# Editing a minibinder against an Aspergillus nucleotidyl transferase domain protein

Our target was a polymerase nucleotidyl transferase domain-containing protein from Aspergillus, possibly just one domain of it.

Target sequence: MAGLSDNVLRAALRAAAMALILSLQAMPELRGVHVAIIGGLAVQHYVGNRRRTSDVDVLLFSPDYSIDTRRIRKELVSRFSHLFMECADPLFFKYRHGDSTHLVQVDLIPQYLVCFGAAVRQTRLN

Starting binder: MMTRKEREEKLEEVLDKFFEIVEEADNEVLIVSLDPFQFRVIIINGGKIVSNLSPEEVIKLVKKHLGK

Co-folded model of the target and the binder:
Amino acid sequence: MAGLSDNVLRAALRAAAMALILSLQAMPELRGVHVAIIGGLAVQHYVGNRRRTSDVDVLLFSPDYSIDTRRIRKELVSRFSHLFMECADPLFFKYRHGDSTHLVQVDLIPQYLVCFGAAVRQTRLN
Amino acid sequence: MMTRKEREEKLEEVLDKFFEIVEEADNEVLIVSLDPFQFRVIIINGGKIVSNLSPEEVIKLVKKHLGK
């Protein structure tokens, strides 16, 4: 993402978030799931004209069942290969801008990493 | 009850606003429900209650605002 202006980066992040949400909405097995898009977490980058975060960080959660983000990533790439790809481990959204394609990293944070259920109780005891 | 088209238009509007706010506040959370019968979109903090949020903190906010 080096060399992108702030306006183009913002448009890329917005397009990635829109495409992700619409793609997930097209998966009937995700009915009842909520998506939380988390804004920038790097405090040092919010001062002045410093480079801002270039990733879309997304938490998927459901009150009713566990969510398998690895499977969802595979389904996104399989069902929407014109929008998403995996490269070297991360999931990316393919953002087209002019004659170029830019990759926007999308991180799907699974619900269990925030210590719900048995994992939550174990984390609190430590 | 919103139609599919109305939900998509609302989502686009909210995302435009969210990323505009994030440029100013940097620590906003946008929550979207994928439930087609109870479509909900919540922008948390709105530029007034801004903090760096861990995934655990995001889950707590979501439960507070959507978990009833």

Every structure and binding outcome here was predicted by computer rather than measured.

## V29I

For this binder, V29I was predicted to be roughly binding-neutral, so the starting sequence remained the template, our best design so far. On the binder's first strand, Val29 had only grazed the target's Ala36 and Ile37. The larger isoleucine settled against target Ile38 and the pose shifted, with no evident payoff.

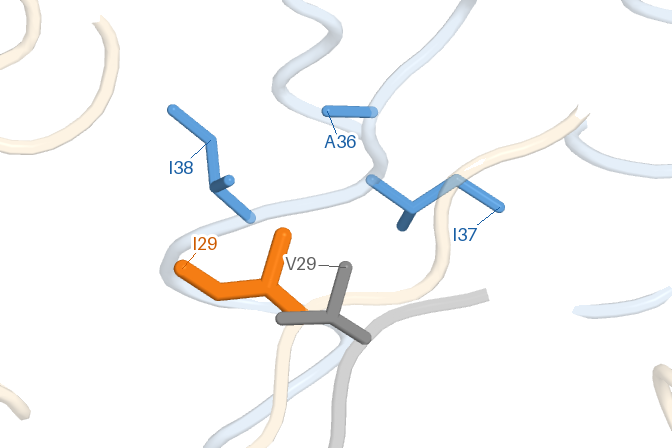
V29I near target Ala36, Ile37 and Ile38, with the old side chain gray, the new one orange and target residues blue. Dashes in these pictures mark polar contacts in a single prediction; the discussion ignores those that don't recur across predictions.

## L15I+F37I+H65F

Binding-wise, the L15I+F37I+H65F design was greatly improved in the model, and it became the template. In the binder's first helix, Ile15 kept the target's Ala17 and Met18 and added Arg14, while loop residue 37 let go of target Arg31.

Now consider the second helix. Binder His65 had made no lasting contact. In a shifted pose, Phe65 nestled among target Ala36, Ile38, Tyr46, Leu59 and Phe61, with a backbone hydrogen bond to Gln111. A nonpolar ring plausibly suited that greasy patch, though we cannot divide the credit among the edits.

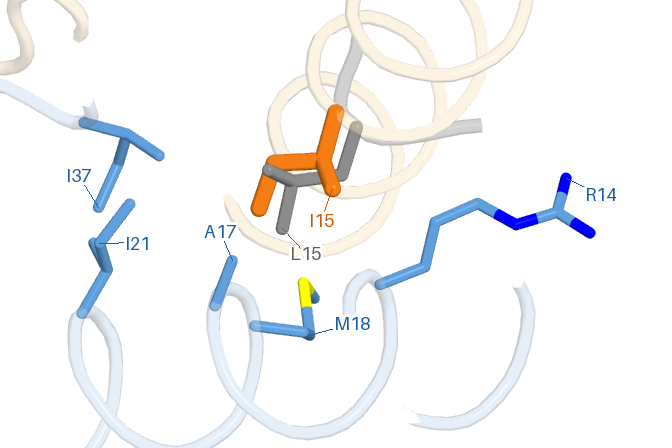
L15I with target Arg14, Ala17, Met18, Ile21 and Ile37.

## K68Q

With K68Q included, the binder was expected to outbind the template, and this design replaced it. The binder's terminal lysine had brushed target Phe116, whereas glutamine found no steady partner. Elsewhere, binder Asp16 gained a salt bridge to target Arg14. That may have helped, but the local contacts offered no explanation.

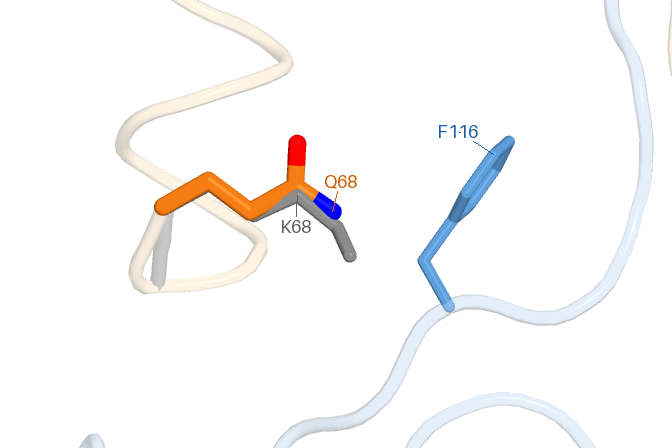
K68Q beside target Phe116.

## N27P+S33P+K64E

For this binder, N27P+S33P+K64E severely hindered predicted binding. Yet the binder's loop residue 27 still met target Ala42 and His45, and Pro33 kept its backbone hydrogen bond to target Gln25 while adding His34. In the second helix, Glu64 lost target Ser62, and elsewhere binder Val32 left target Ile21. These modest changes hardly accounted for the drop.

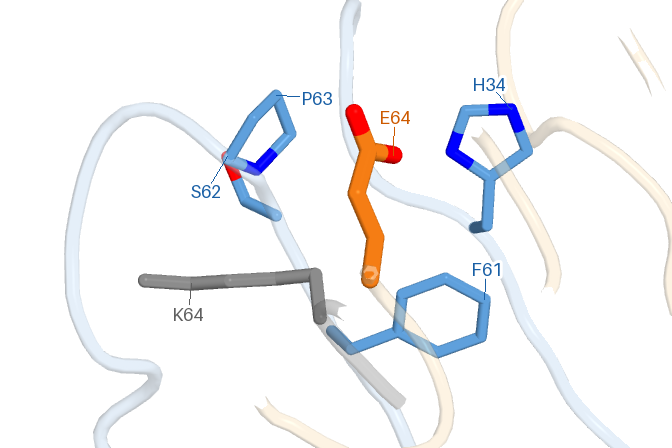
K64E with target His34, Phe61, Ser62 and Pro63.

## E8L+L11I+F65Q

Binding-wise, the E8L+L11I+F65Q design was predicted to be badly impaired, and no reliable complex emerged. The binder's Glu8 and Leu11 had rested on the target helix around Leu22, and its Phe65 had occupied the hydrophobic patch. Putting polar glutamine there is a reasonable suspect, but only one of three.

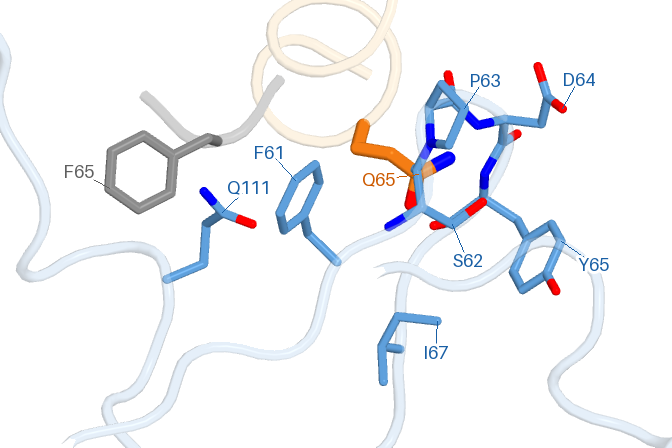
F65Q, overlaid on the earlier pose, near target Phe61, Pro63, Tyr65 and Gln111.

## S33I+G47Y+K48W

Carrying S33I+G47Y+K48W, the binder was expected to fall far short of the template, and its placement was uncertain. Binder Ser33 had made a backbone hydrogen bond to target Gln25, while Gly47 and Lys48 had no regular partners. Bulky replacements may have strained the binder's own fold, particularly at the loop glycine.

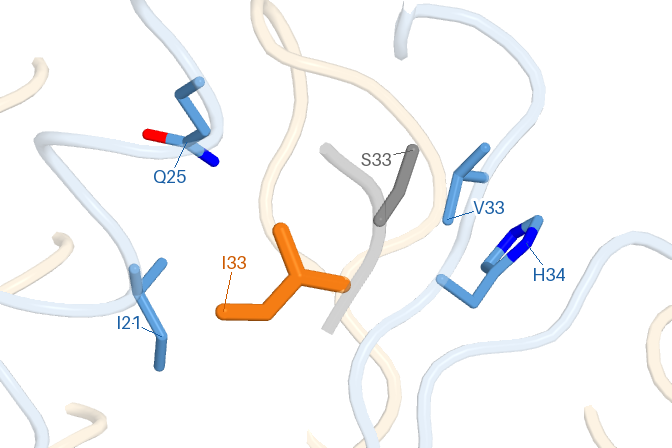
S33I, overlaid on the earlier pose, with target Ile21, Gln25, Val33 and His34.

## V29L+D35K+L61I

For this binder, V29L+D35K+L61I sharply weakened modeled binding. Binder Val29 had by now reached both Ile38 and Tyr46 of the target, and leucine kept only Ile38. The binder's Lys35 lost aspartate's faint touch on target Gln25 and Arg31, perhaps through repulsion from the arginine, and its Ile61 traded target Pro63 for Phe61. Any of these could have contributed.

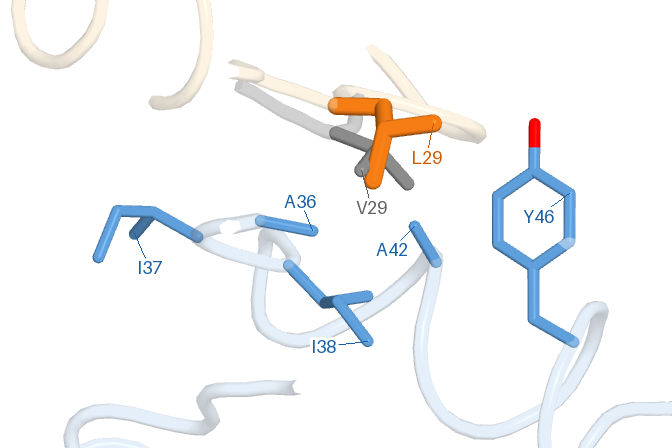
V29L with target Ala36, Ile37, Ile38, Ala42 and Tyr46.

## R4Q

Binding-wise, the R4Q design was impaired in the prediction. Arg4, early in the binder's first helix, had no stable target contact, and glutamine merely skimmed target Leu22. Farther away, binder Ser33 switched its hydrogen bond from target Gln25 to His34, and binder Asp16 stopped packing against target Arg14. The cost therefore seemed indirect.

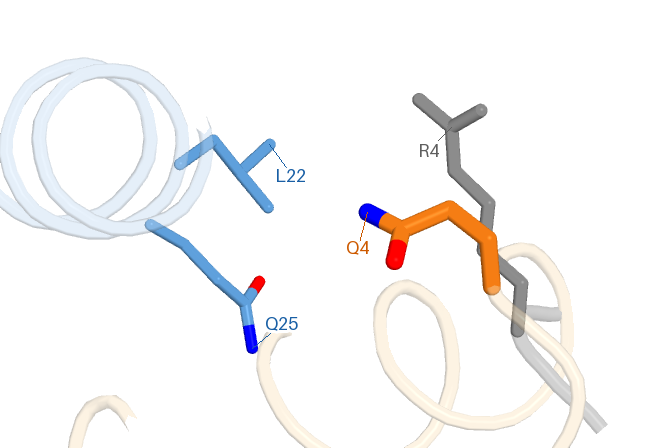
R4Q near target Leu22 and Gln25.

## S33P

With S33P alone, the binder was predicted to underperform the template by a wide margin. Its backbone bond to target Gln25 survived and the proline touched target His34, although binder Phe65 lost target Ile38. Proline restricts the backbone and lacks an amide hydrogen, so it may have distorted the strand pairing with the target. This edit could have been enough to explain the N27P+S33P+K64E result.

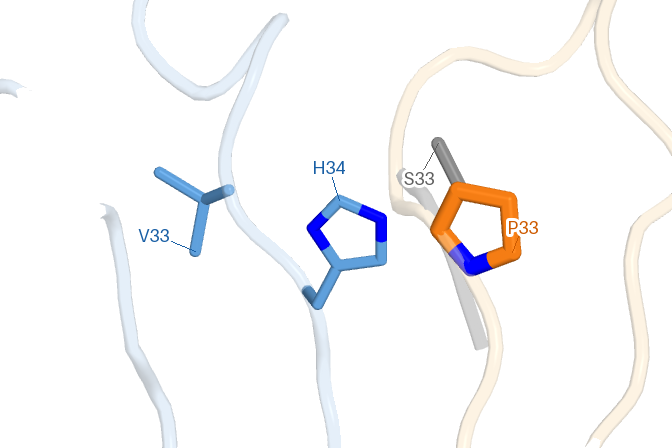
S33P beside target Val33 and His34.

## F19R+E28K+L61S

For this binder, F19R+E28K+L61S was computed to hinder binding heavily, leaving no trustworthy pose. Binder Phe19 had lain against target Leu13, Arg14 and Ala17, binder Glu28 had bonded backbone to backbone with target Gly39, and binder Leu61 had touched target His34 and Pro63. Losing two hydrophobic side chains, while placing arginine beside arginine, plausibly hurt.

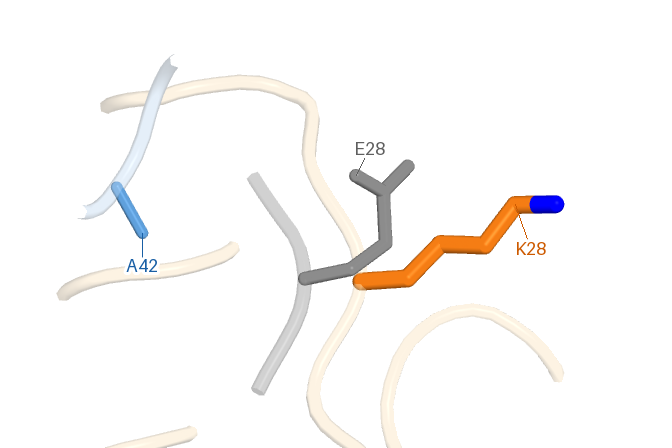
E28K near target Ala42.

## E8T+E23A+L66A

Binding-wise, the E8T+E23A+L66A design was strongly impaired in the model, again without a dependable pose. In the template, binder Glu8 had touched target Leu22, binder Glu23 had formed a salt bridge with target Arg10, and binder Leu66 had leaned on target Tyr46. Shortening all three probably removed support from both binder helices at once.

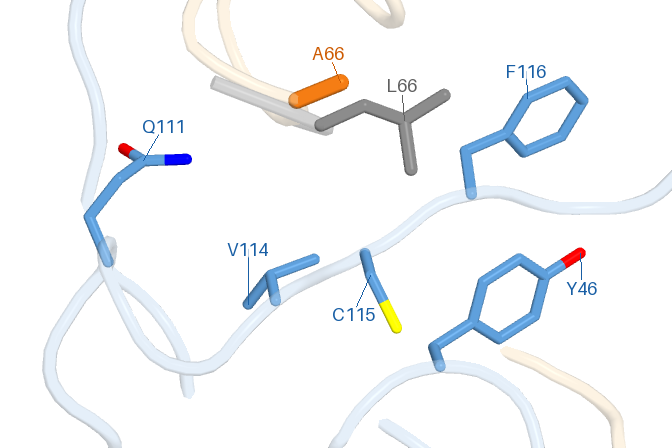
L66A, overlaid on the earlier pose, with target Tyr46, Gln111, Val114 and Phe116.

## I15L+S33D+S51E

With I15L+S33D+S51E included, the binder was expected to trail the template badly. Restoring the binder's Leu15 gave up target Arg14, its Asp33 added a hydrogen bond to target His34, and its Glu51 stayed off the interface. The pose moved, separating binder Val29, Leu61 and Lys64 from target Tyr46, His34 and Phe61, respectively. That lost packing may have outweighed the new bonding.

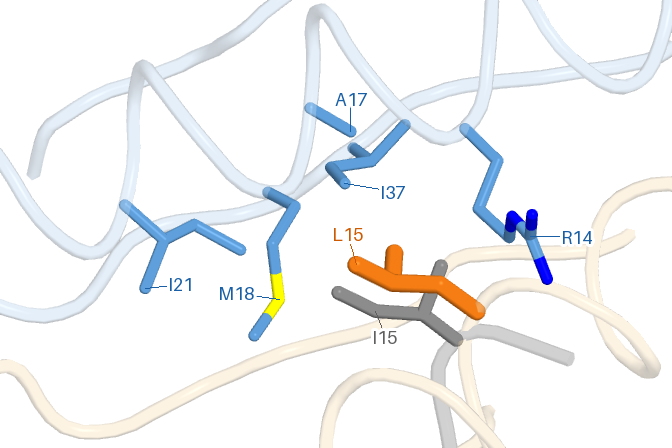
I15L with target Arg14, Ala17, Met18, Ile21 and Ile37.

## L66F

For this binder, L66F hindered predicted binding. Near the end of the binder's second helix, the new ring kept leucine's contact with target Tyr46 and reached target Phe116. But notice the neighbor: binder Phe65 lost Tyr46. The extra bulk apparently unsettled a more useful contact.

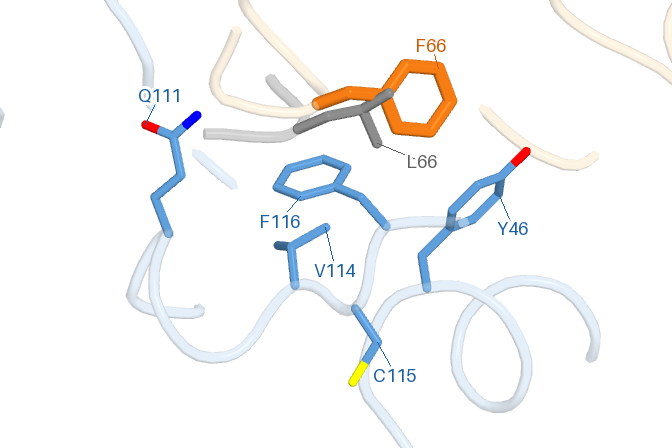
L66F with target Tyr46, Gln111, Val114 and Phe116.

## M2L+E28P+K60R

Binding-wise, the M2L+E28P+K60R design was predicted to be improved, and it took over as the template. The edited binder positions behaved as before: Leu2 stayed clear, Pro28 kept the backbone bond to target Gly39, and Arg60 retained target Pro63 and the salt bridge to Asp64.

The gains lay next to the proline, where binder Asn27 engaged target Tyr46 and binder Val29 added target Ala36, although binder Asp16 lost target Arg14. Proline may have steadied this loop, but it was never tried alone.

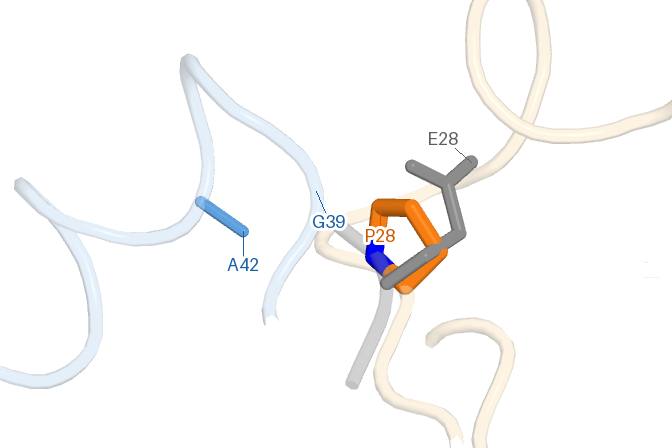
E28P near target Gly39 and Ala42.

## V29Q+I44F+I49A

Once V29Q+I44F+I49A was included, the binder was expected to lag far behind the template. Binder Gln29 abandoned target Ala36, Ile38 and Tyr46 for Phe116, and binder Asn27 lost target Ala42, His45 and Tyr46. On the binder's other strands, Phe44 reached target Val120, while Ala49 remained marginal. A polar side chain at 29 likely suited the hydrophobic patch poorly.

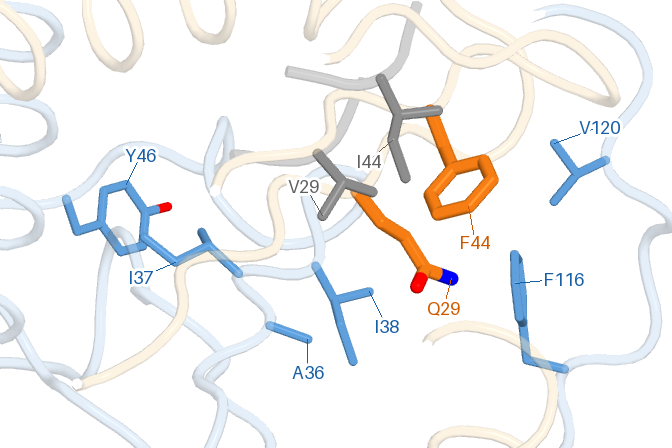
V29Q and I44F with target Ala36, Ile38, Tyr46, Phe116 and Val120.

## F18I+L30K+K63I

For this binder, F18I+L30K+K63I greatly hindered modeled binding, and no credible pose was found. Binder Phe18 and Leu30 had both pressed against target Ile37, with Leu30 also bonding to its backbone, whereas binder Lys63 had no steady contact. Shrinking one partner and charging the other may have dismantled that nonpolar cluster.

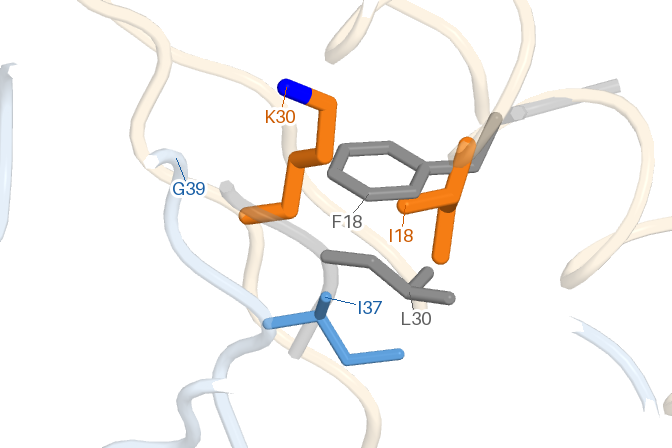
L30K and F18I with target Ile37 and Gly39.

## The overall best design

The best design carried forward L15I+F37I+H65F, K68Q and M2L+E28P+K60R. It had a confidently modeled interface and was predicted to bind far better than the start.

Final binder: MLTRKEREEKLEEVIDKFFEIVEEADNPVLIVSLDPIQFRVIIINGGKIVSNLSPEEVIRLVKKFLGQ

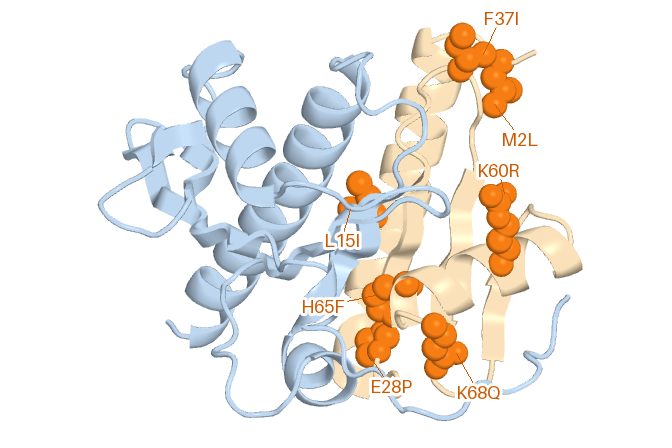
The whole final complex, target pale blue and binder pale orange, with side chains that differ from the start as orange spheres.

## What this target wants

So what did the predictions favor? At the center, binder residues 28 to 34 ran along the target's Val33 to Gly39 through backbone hydrogen bonds, with nonpolar side chains at 29 to 32 and 34, and serine at 33. The binder's first helix offered hydrophobic Leu11, Ile15 and Phe19 to the target helix spanning Leu13 to Leu22, and Phe18 to target Ile37. Its second helix set aromatic Phe65 among target Ala36, Ile38, Tyr46, Leu59 and Phe61, flanked by Leu61 and Leu66. At the edges, binder Asn27 hydrogen-bonded to target His45, and positively charged Arg60 paired with target Asp64.

The clearest things to avoid were proline at binder position 33, phenylalanine at 66 and glutamine at 4, each tested alone. The combined edits also argued, less directly, against polar or charged side chains at 19, 29, 30, 61 and 65.